# Fitting a nanobody to a bacterial FHA domain-containing protein

A phenylalanine sits in one loop of the target, a bacterial FHA domain-containing protein, with the starting nanobody's CDR3 gathered against its ring. Around it lie other hydrophobic side chains, stretches of loop backbone and a pair of adjacent aspartates.

The target sequence is: MIAFFTMGSGPAQSAPKPTPVTITATYDFSTFPDVIGTFTTSGALTISGDSTMHVDLNANGIRAHCVVTLIASDGTIIIHQECQFGSPTPEGRWEIVSGTGAYVNLKGNGSLLMPDDQEAMTGVIY

The starting nanobody (VHH) is: QVQLQESGGGLVQAGGSLRLSCAASGSTRFITVRGWYRQAPGKQREFVAISYSETTNYAGSVKGRFTISRDNAKNTVYLQMNSLEPEDTAVYYCNVIKPFSAYWGQGTQVTVSA

A model of the two together, with the target as the first chain:
Amino acid sequence: MIAFFTMGSGPAQSAPKPTPVTITATYDFSTFPDVIGTFTTSGALTISGDSTMHVDLNANGIRAHCVVTLIASDGTIIIHQECQFGSPTPEGRWEIVSGTGAYVNLKGNGSLLMPDDQEAMTGVIY
Amino acid sequence: QVQLQESGGGLVQAGGSLRLSCAASGSTRFITVRGWYRQAPGKQREFVAISYSETTNYAGSVKGRFTISRDNAKNTVYLQMNSLEPEDTAVYYCNVIKPFSAYWGQGTQVTVSA
């Protein structure tokens, strides 16, 4: 049996307000392309934990797709990163694609930089 | 923070060999990928070879003729080029990747005469 919800408009679902976040991670690249590290956040989130990253290079090494898993005490956040290295000015972007526990509905995106062994993802979550 | 200097280019007759070198200096810790690319006049830059971890990969046009290698003590990557053909004439660039940042050399000219 299908119960019909009343067809009146419910309240419009407002989009969550995008709120600034910084995610910083430090990795041990000795096991590249499957690396481990730690992360911290500031801004909209203030959490920390272990992180993993798997790096998929394309055949000619110009582009990378990475899967990052942030492991906090109350859940996980999975981030996809896209980088292009085929020009003198590499670009990187990140997007939250899923989460568990406290983060099951978390969304976010932004840009990234990785000087040396540290990664800085800046952008917004909502 | 990584500077790259290529050397070893020049003029060679078809069938000959050259070895390119690319010396890295500066902040070279955690370089994870090393590669060679080339650009012929009027063409797009094209992939030649990469090396990361225990993996090497080559463009089909150079497989079996070119070999990428490295000397970690000298922070240097090499491209051994054998059985050169006039179609290999190009400016050759090395690149390295420190995670999500790419660094490029200025290039070295290779000219293969018939």

Everything said about binding comes from a prediction of interface quality, and the structures too are computed rather than measured. Residues are numbered sequentially along each chain, not by an antibody scheme.

That phenylalanine is the target's F85. At the start, CDR3 also reaches the target's F29, M53, M114 and D116. CDR1 and CDR2 share the target's F32 and L57, while the framework residues Y37 and F47 meet its N60. Every replacement is made in the nanobody, and each variant is compared with the baseline, the best design so far.

## CDR3 and the surface around F29 and F85

What happens when K98Y swaps a CDR3 lysine for tyrosine? The variant ranks about the same, and the baseline stays. The lysine forms a salt bridge with the target's D116, whereas the tyrosine finds no stable partner. The binder's P99 now touches the target's D116 and D117, which may compensate, but the salt bridge appears dispensable.

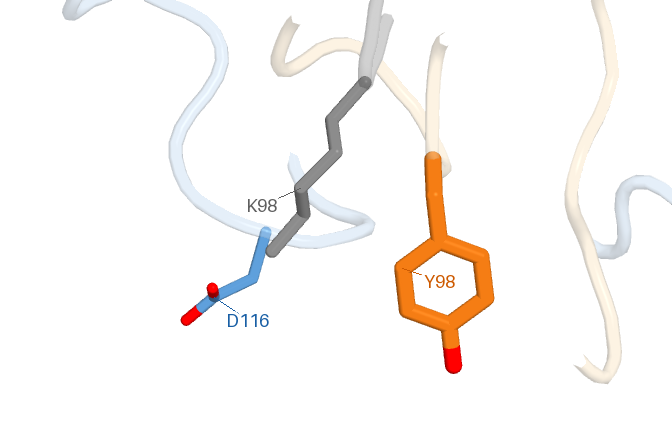
K98Y near the target's D116, with the old side chain in gray, the new one in orange and target residues in blue. Here and below, any dashes link polar atoms that lie close in one sampled model; the discussion ignores those that don't recur across predictions.

How does P99Y, one step along CDR3, compare? It ranks far better and becomes the baseline. The proline lies against the target's F29 and M114, while the tyrosine keeps F29 and extends to D116 and D117. The binder's F100 also picks up the target's F29 and P90, though it leaves C66. A larger side chain probably bridges the aromatic and acidic parts of the site, and removing proline may let the loop settle differently.

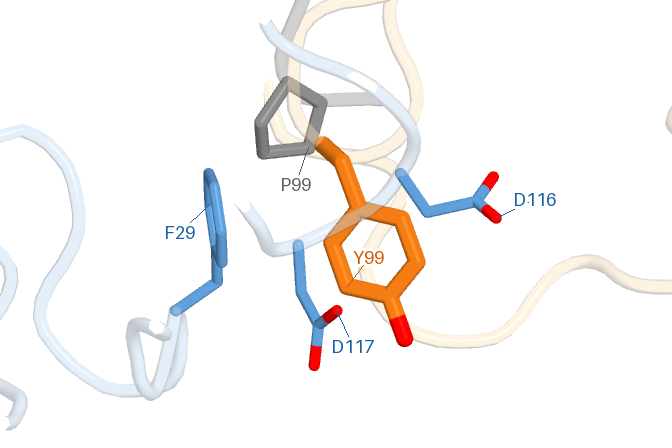
P99Y beside the target's F29, D116 and D117, with the old binder laid onto the new pose.

What does F100N do in the middle of CDR3? It is predicted to diminish binding sharply and is discarded. The phenylalanine nestles among the target's F29, M53, F85, P90 and M114, but with asparagine the complex cannot be modelled reliably. A small polar amide is presumably a poor filling for this hydrophobic pocket.

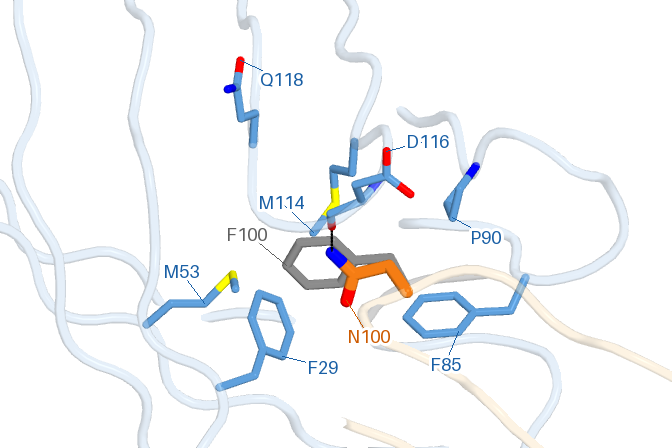
F100N with target residues including F29, M53, F85 and M114.

How does Y52H/Y99W/F100Y fare, exchanging rings in CDR2 and CDR3? The variant ranks far worse, with no dependable pose. In the baseline, Y52 rests on the target's F32 and L57, Y99 spans F29 and the aspartates, and F100 fills the pocket. Keeping all of them aromatic is not enough, although the loss cannot be assigned to any one replacement.

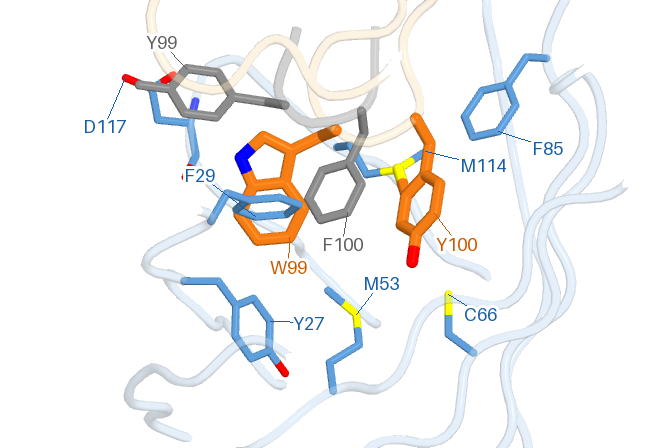
F100Y and Y99W with target residues including Y27, F29, M53 and D117.

What follows from I97R, which puts a charge near the start of CDR3? The variant ranks better and takes over as the baseline. Isoleucine simply leans on the target's F85, whereas arginine keeps that contact and hydrogen-bonds to the F85 backbone. Its long stem and polar tip seem to suit a spot offering both a ring and a backbone acceptor. The binder's F100 leaves F85, but gains the target's Y27 and a backbone hydrogen bond with D116.

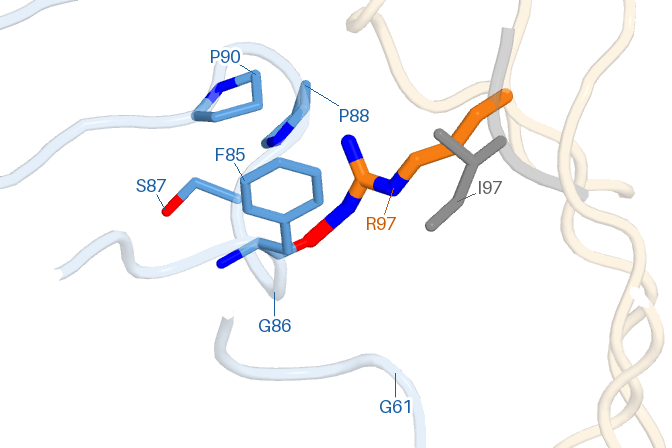
I97R near the target's G61, F85, G86 and P88.

## CDR2 and its CDR3 partners

Can leucine stand in for tyrosine in CDR2, as in Y52L? The variant ranks far worse and is dropped. Tyrosine covers the target's F32 and L57, but leucine reaches only F32, and the binder's N57 loses its hydrogen bond to the target's A59 backbone. The shorter side chain probably cannot span this patch and hold CDR2 in place.

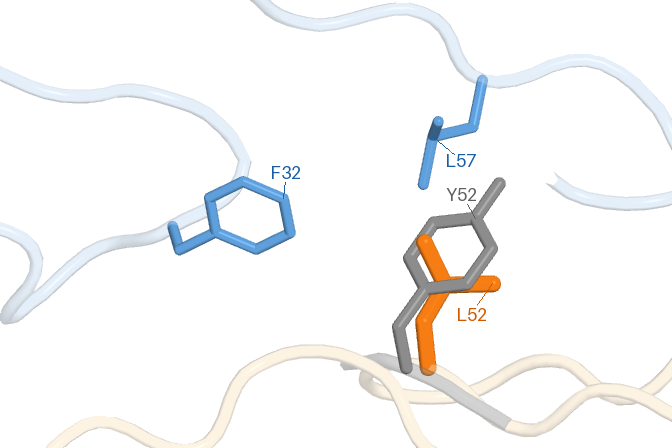
Y52L beside the target's F32 and L57.

What comes of Y52F/R97K/F100E, across CDR2 and CDR3? Predicted binding falls steeply, and no trustworthy pose emerges. The binder gives up the hydroxyl at 52, the arginine that bonds to the target's F85, and the ring in the pocket. Glutamate among hydrophobic residues and beside the target's aspartates is a plausible cause, but it is not tested alone.

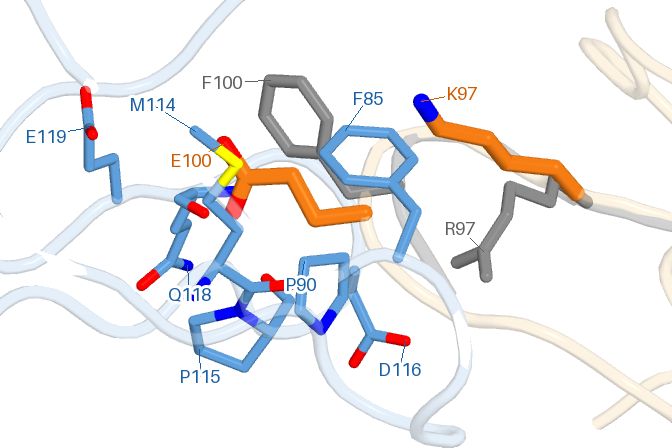
F100E and R97K near the target's F85, M114 and D116, with the variant laid onto the earlier design's pose.

And what of Y52I/N57M/F100W, hydrophobic replacements in the same loops? This variant also ranks far worse, and its placement is uncertain. Isoleucine offers less reach than tyrosine across the target's F32 and L57, methionine lacks the amide of the asparagine that bonds to A59, and tryptophan may crowd the pocket. Any of these could contribute.

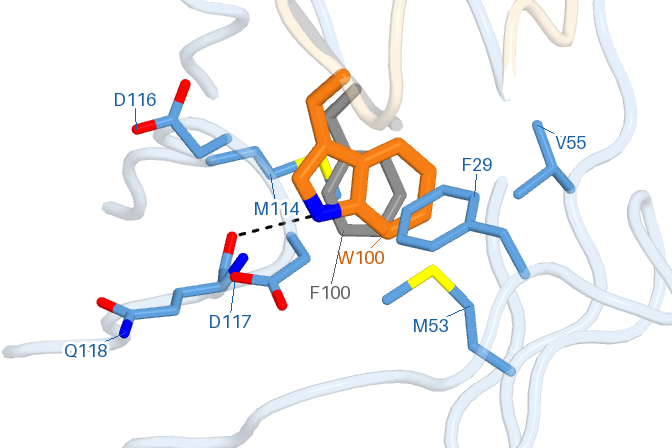
F100W with target residues including F29, M53, M114 and Q118.

## The flanks of CDR3 and CDR2

Does K98R, a different positive side chain in CDR3, matter? The ranking is essentially unchanged, so lysine stays. In this baseline the lysine no longer holds a steady contact with the target, and neither does the arginine. Contacts shift around the target's A59, G61 and P88 with no net effect.

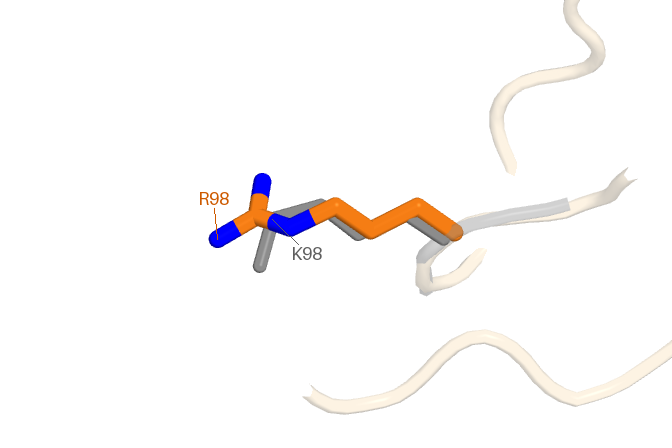
K98R, with no target residue close enough to be drawn.

What is the effect of S101K, further along CDR3? It is predicted to diminish binding, and serine is kept. The serine hydrogen-bonds to both the backbone and the side chain of the target's D116, whereas lysine only grazes D116 and P88. A positive charge beside an aspartate looks attractive, but a short hydroxyl seems to fit the available distance better.

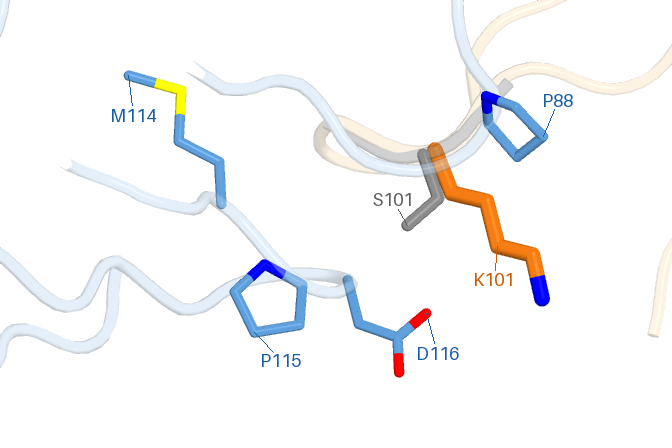
S101K near the target's P88, M114, P115 and D116.

Where does Y52F/N57Y/R97V, spread over CDR2 and CDR3, land? It ranks far worse and yields no reliable pose. Valine cannot make the arginine's hydrogen bond to the target's F85, and a bulky tyrosine displaces the asparagine that bonds to A59. Those losses may add up, though their effects cannot be separated from that of Y52F.

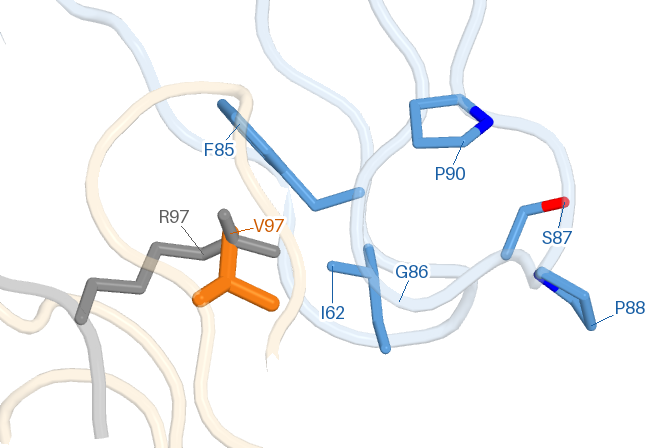
R97V near the target's I62, F85, G86 and P88.

What if Y99L makes this CDR3 position aliphatic? The variant ranks worse, so tyrosine remains. Leucine touches the same target residues, F29, D116 and D117, so the local contacts do not explain the drop. Tyrosine's greater length or polar end may suit the aspartates better. Elsewhere, the hydrogen bond to the target's A59 and some packing on P88 disappear.

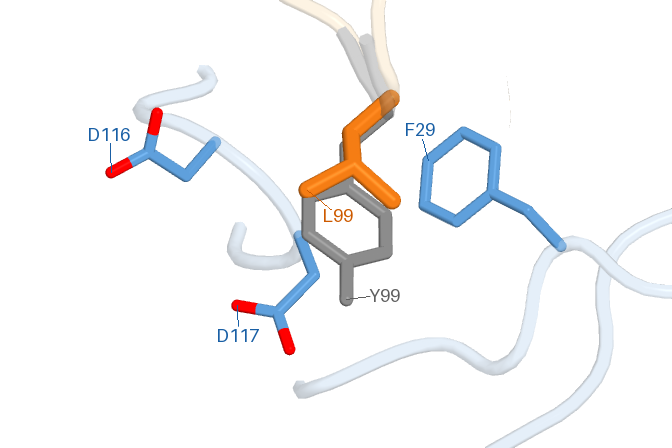
Y99L beside the target's F29, D116 and D117.

Does shortening an acidic CDR2 side chain with E54D make a difference? Predicted binding holds level, and the baseline is unchanged. Neither glutamate nor aspartate engages the target consistently, which fits a position outside the interface.

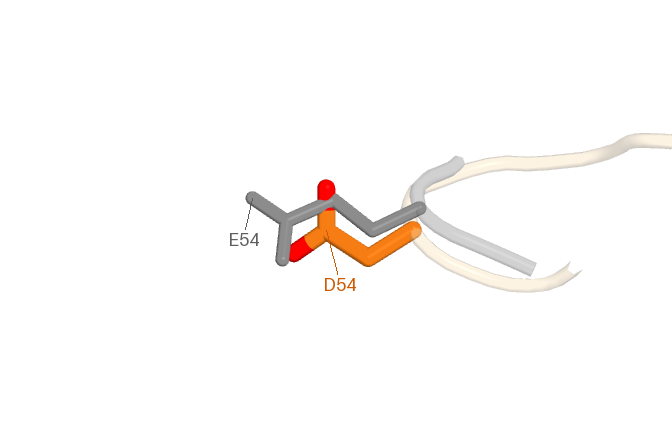
E54D, with no target residue near enough to be drawn.

## CDR1 and the CDR3 rim

How does CDR1 respond to F30L? The variant ranks worse and is set aside. The binder's phenylalanine rests against the target's F29 and S30, which leucine merely brushes. Leucine may keep bulk at this edge without making useful contact.

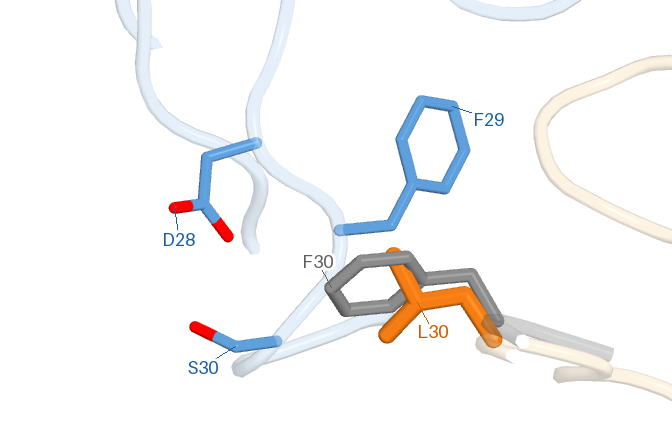
F30L near the target's D28, F29 and S30.

What does F30E/Y52F/S101M do, with a replacement in each CDR? It ranks far worse. Glutamate hardly reaches the target's F29, while phenylalanine at 52 keeps the tyrosine's contacts with F32 and L57. Methionine lies along the target's P88, T89, P115 and D116 but gives up the serine's hydrogen bonds. That loss echoes S101K, though the other replacements may share the cost.

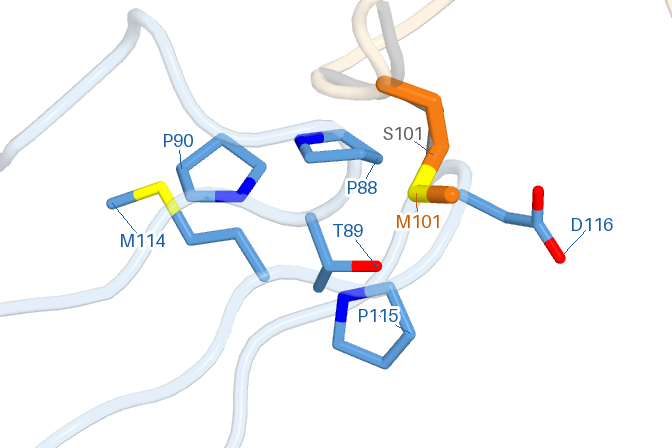
S101M with target residues including P88, T89, P115 and D116.

How do F30L/Y99F/Y103S, in CDR1 and CDR3, work together? They are predicted to diminish binding and are not retained. Leucine loses touch with the target, phenylalanine at 99 keeps F29, D116 and D117, and serine drops the faint contact Y103 has with D116. The binder's S101 and A102 also lose hydrogen bonds. Since F30L ranks worse alone, this says little about the other replacements.

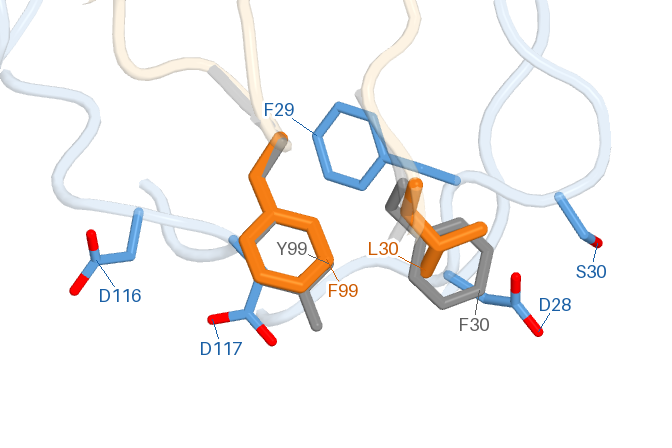
Y99F and F30L near the target's F29, S30, D116 and D117.

What happens with V33D/Y99R/F100V, again in CDR1 and CDR3? The variant ranks far worse, and its pose is unresolved. Aspartate brings a charge where the binder's V33 meets the target's F32 and L57, arginine replaces the ring beside the aspartates, and valine offers the pocket much less bulk. The changes at 33 and 100 are chemically suspect, but neither is isolated.

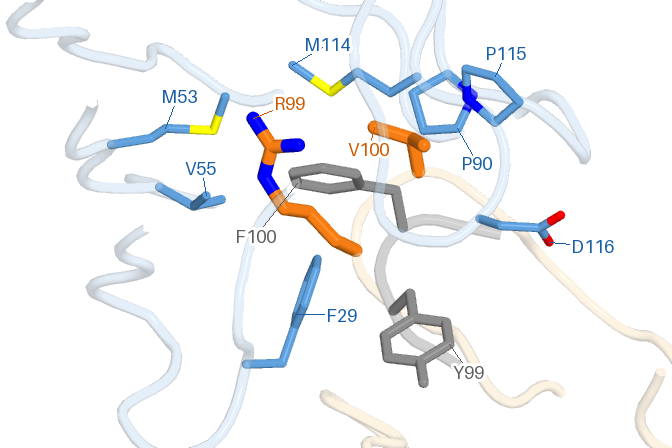
F100V and Y99R near the target's F29, M53, M114 and D116, with the variant laid onto the earlier design's pose.

What about Y99R in other company, as F30G/T32V/Y99R? This variant ranks about level with the baseline, which stays. In CDR1, glycine gives up the target's F29 and S30, while valine keeps threonine's contacts with F29 and F32. Arginine retains the tyrosine's partners and adds a salt bridge to the target's D116, although the binder's S101 loses a hydrogen bond there. Gains and losses may cancel, but the ring at 30 is evidently dispensable in this setting.

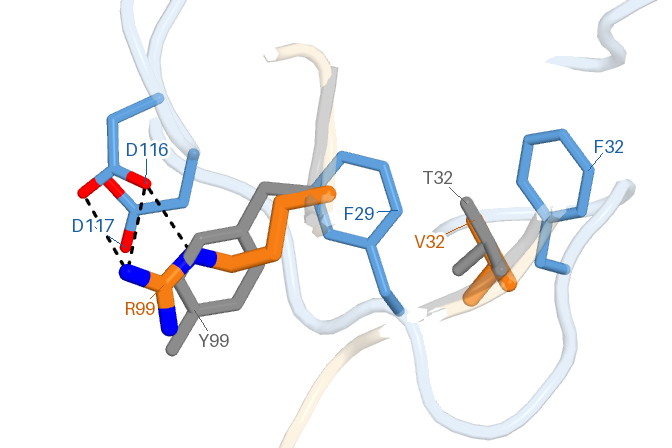
Y99R and T32V beside the target's F29, F32, D116 and D117.

How does F30G/T32V/A102L, pairing those CDR1 replacements with a different one in CDR3, turn out? It is predicted to boost binding and becomes the baseline. Glycine again makes no lasting contact, and valine presents a wholly nonpolar side chain to the target's F29 and F32. Leucine keeps alanine's backbone hydrogen bond with the target's P88 but packs against G86 instead of P88. The binder's R97 adds a hydrogen bond to the target's G61 backbone. The gain belongs to the combination, since this variant and the previous one differ at both 99 and 102.

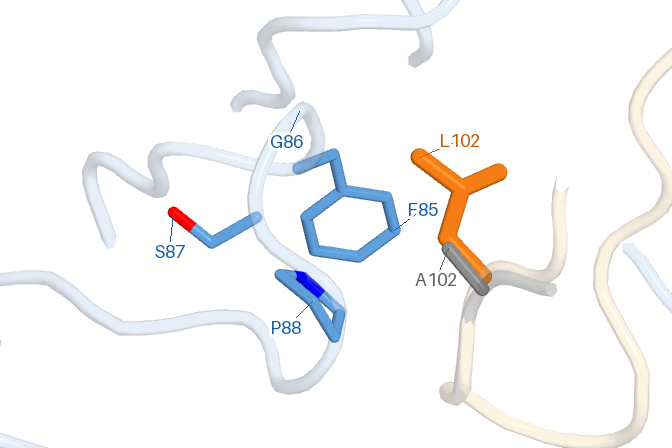
A102L near the target's F85, G86, S87 and P88.

## The whole interface

The best design overall carries F30G/T32V/I97R/P99Y/A102L. It ranks far better than the start, and its interface is predicted with confidence.

Its sequence is: QVQLQESGGGLVQAGGSLRLSCAASGSTRGIVVRGWYRQAPGKQREFVAISYSETTNYAGSVKGRFTISRDNAKNTVYLQMNSLEPEDTAVYYCNVRKYFSLYWGQGTQVTVSA

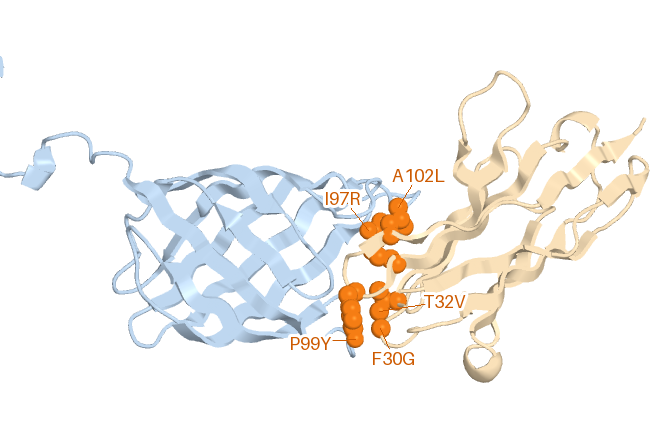
The final complex, with the target in pale blue, the binder in pale orange and side chains that differ from the start as orange spheres.

The predictions favor a binder built around CDR3. Phenylalanine at 100 fills the pocket lined by the target's Y27, F29, M53, P90 and M114. Asparagine there ranks far worse, as does every combination that alters the position. Position 99 favors tyrosine over proline or leucine for spanning the target's F29, D116 and D117, with arginine tolerated in one combination. Arginine at 97 suits the target's F85 and the nearby backbone, and a small hydrogen-bonding serine at 101 suits D116.

Outside CDR3, the models favor tyrosine at 52 across the target's F32 and L57. The best design also keeps the binder's V33 against F32, its N57 bonded to the A59 backbone, and its framework Y37 and F47 against N60. Glycine at 30, valine at 32 and leucine at 102 are supported only as a set, while 54 and 98 are indifferent to the replacements tried.

The predictions argue against a small polar residue in the pocket, leucine at 30, 52 or 99, and a long side chain at 101. Nor do they reward positive charge merely for being near the target's aspartates: the clearest gains come from side chains that keep hydrophobic contact while reaching a polar neighbor.